# Redesigning a minibinder for a pseudaminic acid biosynthesis N-acetyl transferase

Our target is an N-acetyl transferase of pseudaminic acid biosynthesis, from Bacteroidota. The site we will look at spans the face of several strands, their neighboring loops and parts of the nearby helices.

Here is the target: MSLSMYPKKEFFLHNLSQLSIEGFSWEVIDNSHSNFILKWRNNPNNLKFFDNQKVLTLNDQIDFLNNYNKLDRIDLILKKEDIPIGVFNIKNLGTMPEYGALIGDELYRGKGIGLLAKNSILDYWFNVLDETIIYVKNKRINKKVIESNLRLGFGFYDEDDEYVILSLDKETYNTSK

And here is our starting binder, a helical protein of 63 residues: MRRRFERFLRRLYRRREISRFDLELLLNQYDAGNFDEIRERAFRSSGRSREAFRRIIDFLRER

Folding the sequences together gives this model.
Amino acid sequence: MSLSMYPKKEFFLHNLSQLSIEGFSWEVIDNSHSNFILKWRNNPNNLKFFDNQKVLTLNDQIDFLNNYNKLDRIDLILKKEDIPIGVFNIKNLGTMPEYGALIGDELYRGKGIGLLAKNSILDYWFNVLDETIIYVKNKRINKKVIESNLRLGFGFYDEDDEYVILSLDKETYNTSK
Amino acid sequence: MRRRFERFLRRLYRRREISRFDLELLLNQYDAGNFDEIRERAFRSSGRSREAFRRIIDFLRER
């Protein structure tokens, strides 16, 4: 057996209605989102926290999507009035599941939607999929994101010179919510 | 080959080029045969981690 995939990935992909946020809709990542993703990922304000040696190209994104079914991850686009505003994902689903997000639309930054989306996804992960743990990996310079995760109940797991890794288990999540 | 890969990753960890999280993740992905995941993670990595992941990919190509 040369490839192992998270067994509940297909269920997750086909049961998004349980991620409900009033006034918003969720959609699995596809090519219709690619130009928005490129705009968000290549934004100079975000790029300074990424490797400056490589800007994401449209071909890079298309190649990612063409191989997506082989990747053990789920990527969801949050939309308002049919306009993509951010991407939210869980990577490494069957091994060391890692939550990530990017609010790309400036109108929605700082308005709490990122927290609502995160809570919706965490609740689905722990209570619908019955999973036990999730991680976040944040650059040390992203102090606001780290503090936000700590307030949600994430705790210290590990670190290296550039990153802090936090974890959250199901019992802590359910007790703190 | 698995033992060689683990020794290589533990060397990177001791040098603080990867975290314990990355060490555990990469061993799990190797054992599960998820090499496409390892490659995608390397491609999307940034900063100091990009160089470590490039060496990880080079190591795996010897297989």

None of these binders has been made or tested, so every structure and binding effect is a prediction. Each mutant is built on the best design so far, which we call the baseline, and is compared with it.

## E24->W + S46->L

With this pair, predicted affinity is much lower, and the binder has no reliable placement. In the baseline, E24 on the binder's second helix lies against target M96 and hydrogen-bonds to target Y157, while binder S46, in a loop, only grazes the surface. Tryptophan removes the carboxylate and leucine adds bulk, so either could be responsible. We keep the starting design.

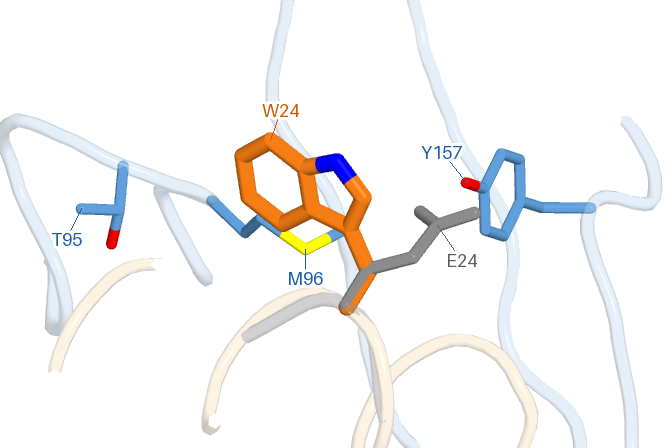
E24->W laid onto the baseline pose near target T95, M96 and Y157, with the old side chain gray, the new one orange and target residues blue. The close-ups each come from a single predicted structure, whose polar contacts are dashed; the description keeps to bonds found in a majority of the models.

## E40->Q + F43->R + R48->K

Predicted affinity is higher for this mutant. On the binder's third helix, Q40 rests against target F64 and L71 as the glutamate did, now without a charge. Binder R43 trades phenylalanine's packing against target K54 and D60 for a backbone hydrogen bond to K54. In the following loop, K48 keeps the salt bridge to target D161 and the backbone bond to target E162, and adds packing against D161. Binder S19 and R20 also gain packing around target D158. We cannot divide the credit, and all three changes enter the baseline.

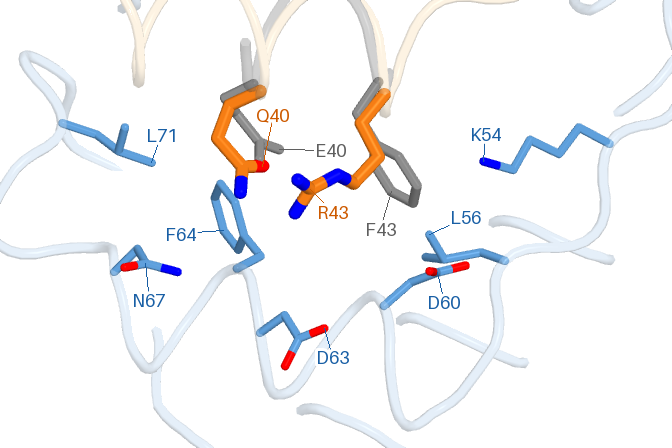
E40->Q and F43->R, with target K54, D60, D63, F64 and L71.

## R20->M + S46->M

Here predicted affinity is far lower, with no dependable pose. Binder R20, on the second helix, had been packing against target Y157 and D158 and hydrogen-bonding to both. Methionine keeps much of the length but has no side-chain donors. Binder S46, beside target N52, also becomes larger, so lost bonding and crowding are both plausible. Neither change stays.

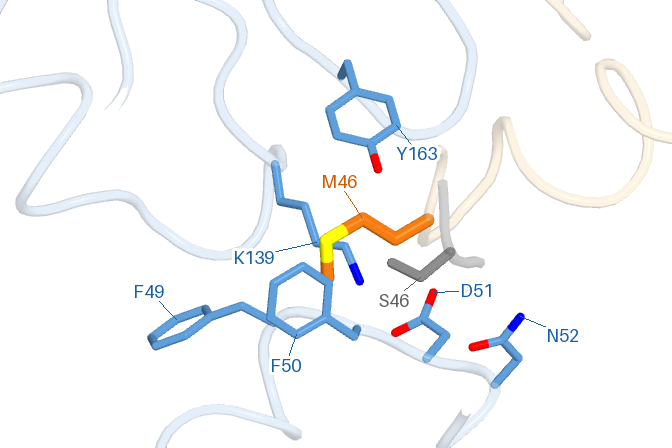
S46->M laid onto the baseline pose, near target F50, D51, N52 and Y163.

## R16->K

This single change gives a lower predicted affinity. From the binder's first loop, R16 forms salt bridges with target E159 and D161 and a backbone hydrogen bond with D161. Lysine only brushes D161, and binder S19 loses contacts along the same acidic stretch. The charge is unchanged, so arginine's reach and broad guanidinium group are probably what count. We keep arginine.

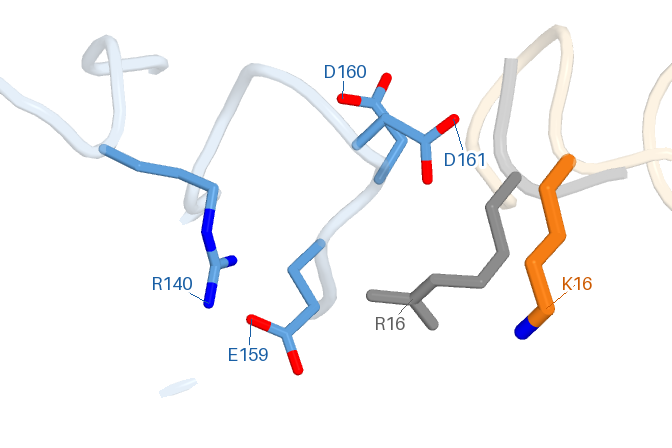
R16->K, with target R140, E159, D160 and D161.

## E17->H + F21->W

Now predicted affinity is much lower. Binder E17 was a loop residue with only marginal contact to target D160, and histidine makes no lasting contact. Binder F21, on the second helix, sits among target M96, E98, Y135, Y157 and I165. Tryptophan keeps most of these neighbors but exchanges E98 for K137, while binder R16 loses its bridge to target E159 and its backbone bond to D161. The larger ring may shift the binder, though the histidine next to R16 could also do this. The baseline stands.

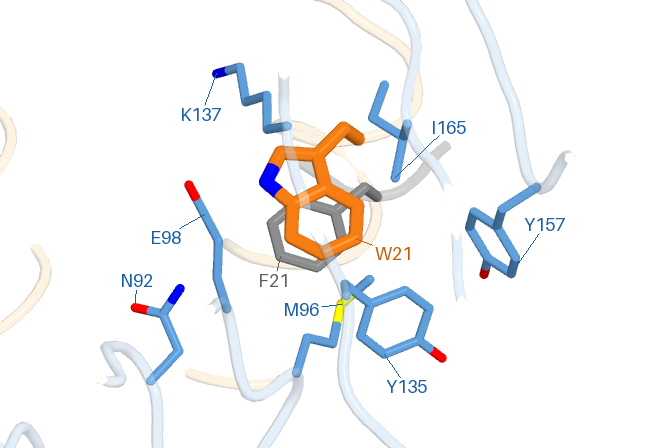
F21->W, with target M96, E98, Y135, K137, Y157 and I165.

## A32->G + R41->A

For this pair, predicted affinity is about the same. Position 32, on the binder's second helix, only skims the target's N-terminus with either residue. Binder R41, on the third helix, forms a salt bridge with target E98 but also sits near the positive target K137. Alanine removes both the attraction and the repulsion, which may roughly cancel. We leave the baseline as it is.

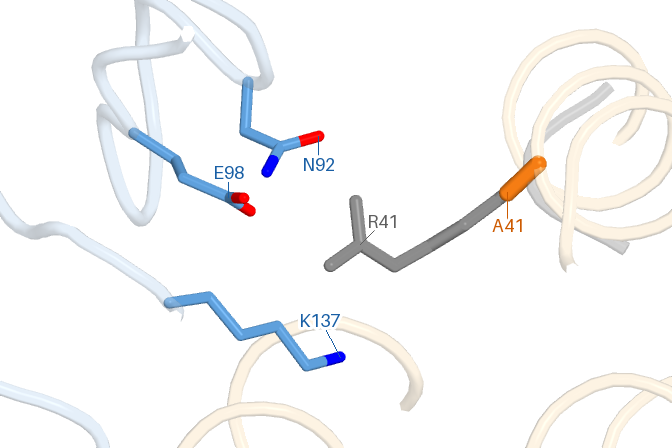
R41->A, with target N92, E98 and K137.

## F21->L + E24->K

The predicted affinity is far lower, and no convincing complex forms. Leucine offers less surface than binder F21 to the largely hydrophobic patch around target Y135, Y157 and I165. One helical turn away, lysine reverses the charge of binder E24, which hydrogen-bonded to target Y157. Either loss could unseat this helix, and we adopt neither change.

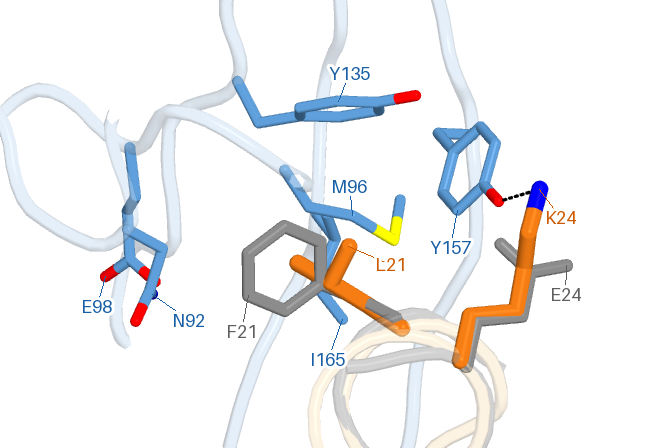
F21->L and E24->K, with target M96, Y135, Y157 and I165.

## Y13->K + R16->L + S46->I

This mutant also has a much lower predicted affinity and no trustworthy pose. Binder Y13, on the first helix, hardly reaches target D158. Leucine at binder position 16 cannot make salt bridges to target E159 and D161, and isoleucine puts a branched group where binder S46 met target N52. The lysine result makes position 16 a suspect, but this is also another large replacement for S46. We set all three aside.

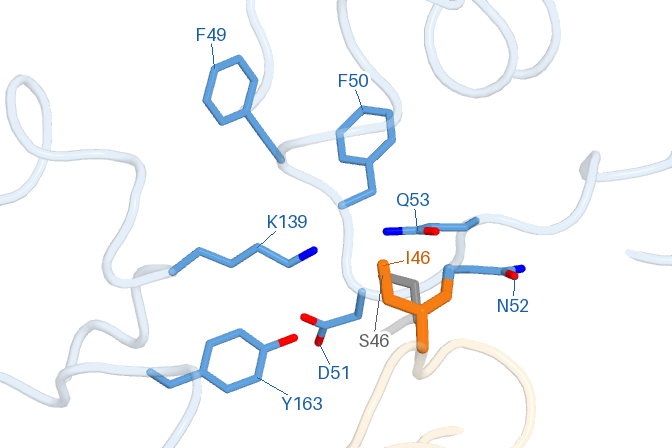
S46->I, with target F50, D51, N52, Q53 and Y163.

## S19->A + R50->Y

With these changes, predicted affinity is lower. Binder S19, just before the second helix, lies along target D158, E159 and D160, with a backbone hydrogen bond to D160. Alanine retains only the packing against D160, and binder R16 and R20 lose contacts too. Position 50, on the binder's fourth helix, merely grazes target K54 before and after. The serine may help organize its loop, although we have not changed it alone. Both original residues stay.

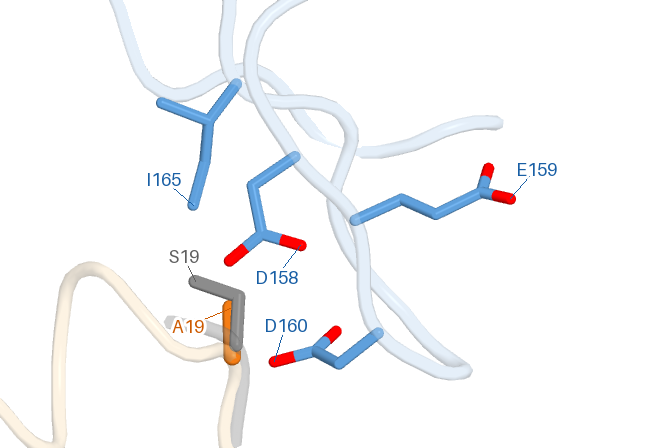
S19->A, with target D158, E159, D160 and I165.

## D36->A + R44->E

Predicted affinity comes out higher. Both positions are on the binder's third helix. Binder R44 had a hydrogen bond to target Q61 and packed against target F64, but it also sat near the target's own R41, a like charge. Glutamate instead forms salt bridges with target R73 and K91. Binder A36 gives up a salt bridge to target K70 and simply rests against it. The better charge match at 44 is the likely explanation, though the two changes arrive together. Both join the baseline.

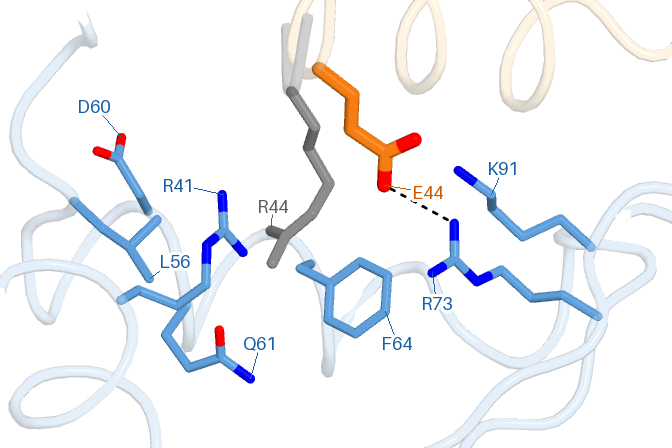
Binder R44->E, with target R41, Q61, F64, R73 and K91.

## D22->F + E37->R + E44->Q

Against our new baseline, predicted affinity is far lower, and the binder finds no clear position. Three of its acidic residues go at once. On the second helix, D22 paired with target K137. On the third, E37 packed against target L71 and D72 and hydrogen-bonded to the D72 backbone, while E44 bridged target R73 and K91. The replacements probably suit these basic surroundings poorly, but we cannot single one out. We keep all three acids.

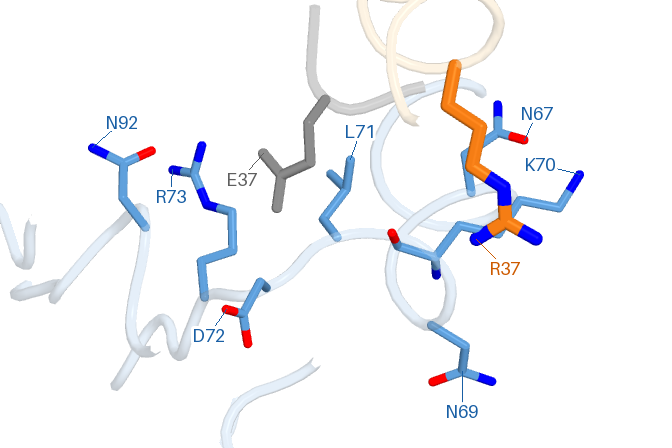
E37->R laid onto the baseline pose, near target K70, L71, D72 and R73.

## A36->S + E44->D

These modest substitutions leave predicted affinity much lower. Binder S36 makes only glancing contact with target K70 and L71. Binder D44 keeps its charge but loses both salt bridges, to target R73 and K91, and makes a backbone hydrogen bond with target N52 instead. Aspartate is one methylene shorter than glutamate and may simply not reach, though the serine could contribute. A36 and E44 remain.

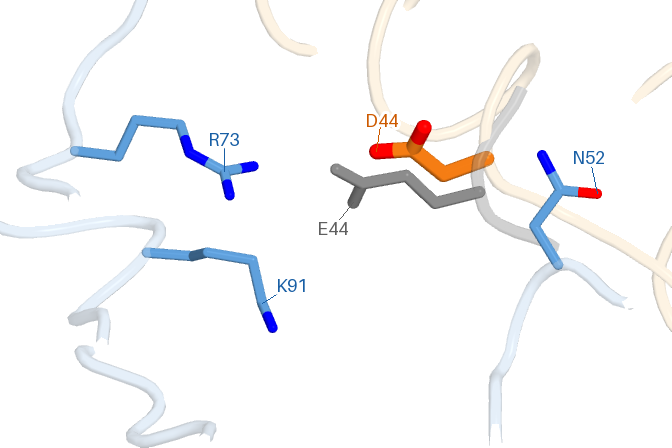
E44->D, with target N52, R73 and K91.

## D22->W

On its own, this change makes predicted affinity far lower and leaves the pose unresolved. Binder D22 forms a salt bridge with target K137, despite lying near the negative target D160. Tryptophan removes that pairing and brings a large ring between charged groups. As with the earlier phenylalanine, either lost charge or added bulk could explain the result. We retain aspartate.

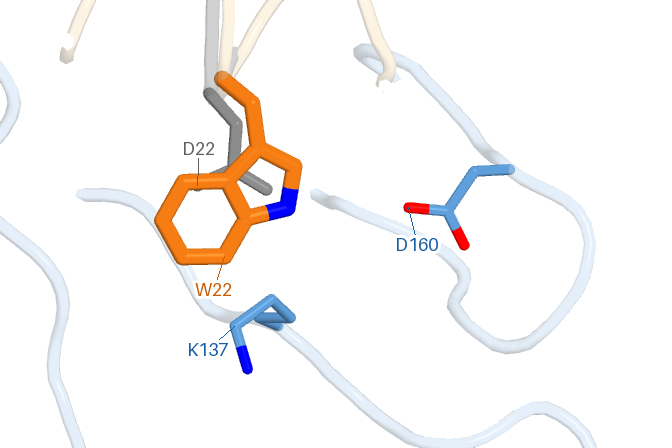
D22->W laid onto the baseline pose, with target K137 and D160.

## E24->D + L25->Y + S49->A

Much lower predicted affinity follows, again without a reliable complex. On the binder's second helix, E24 lies against target M96, and L25 against target N92 and M96. Shortening one and enlarging the other may spoil that fit. Binder S49, on the fourth helix, bonds to target E162 through its backbone, which alanine could in principle still do. None of these changes goes forward.

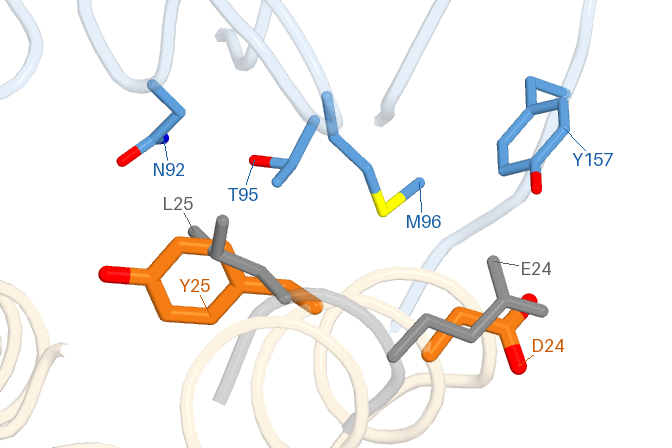
L25->Y and E24->D, with target N92, T95, M96 and Y157.

## G33->I + E37->M

For this mutant, predicted affinity is far lower, and the placement is uncertain. Binder G33 scarcely contacts target L3, but it lies in the turn between the second and third helices, where isoleucine may restrict the backbone. Methionine at binder position 37 removes the carboxylate beside the backbone of target D72. Either could matter, and the baseline is unchanged.

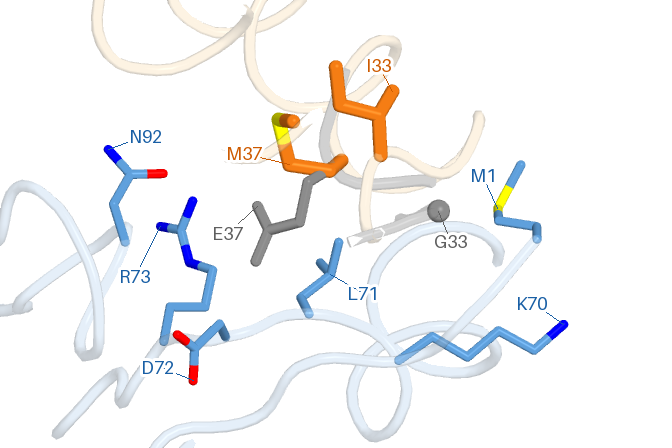
E37->M and G33->I, with target M1, K70, L71, D72 and R73.

## E37->D

Shortening this side chain gives a higher predicted affinity. Binder D37 makes the same contacts as glutamate, packing against target L71 and D72 and hydrogen-bonding to the D72 backbone. Elsewhere, binder Q29 gains a hydrogen bond to target N92 and binder D22 is no longer close to target D160, while binder R43 loses a salt bridge to target D63. A slight reseating may help, but the contacts at 37 do not explain the gain. We carry it forward.

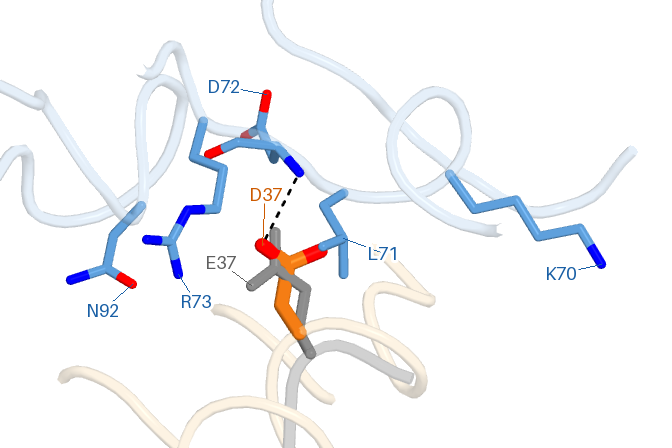
E37->D, with target K70, L71, D72, R73 and N92.

## The resulting design

Our best design carries D36->A + E37->D + E40->Q + F43->R + R44->E + R48->K. Its predicted affinity is much higher than that of the starting binder, and its interface is modelled with confidence.

Here is its sequence: MRRRFERFLRRLYRRREISRFDLELLLNQYDAGNFADIRQRARESSGKSREAFRRIIDFLRER

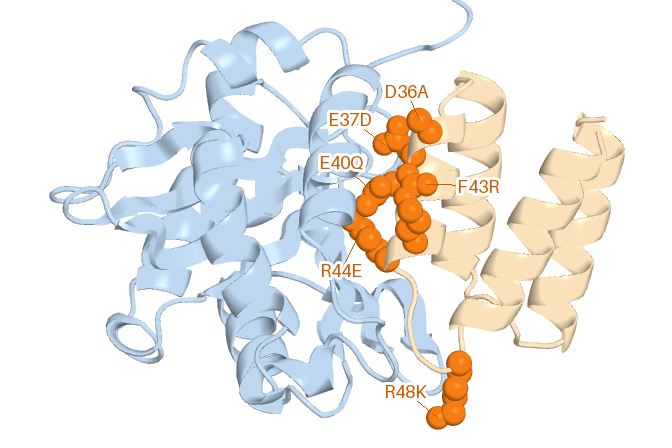
The whole final complex, with the target pale blue, the binder pale orange and the side chains that differ from the start as orange spheres.

## What this target wants

The predictions favor keeping the binder's second helix as it began. F21 fills the patch formed by target M96, Y135, Y157 and I165, with E24 and L25 against M96 and R20 bonding to target Y157 and D158. D22 supplies a small acid for target K137. In the preceding loop, they prefer arginine to lysine at 16, facing target D161.

On the binder's third helix, they favor aspartate at 37 beside the backbone of target D72, and glutamate at 44, long enough to reach target R73 and K91. Q40 covers target F64 and L71, while R41 appears dispensable.

They argue against aromatic residues at binder position 22. More tentatively, since these changes came in combinations, they also discourage resizing F21, replacing E24, enlarging S46, and removing the acid at 37 or 44. Charge alone is not enough for this target: the side chain also needs the length and shape that suit its partner.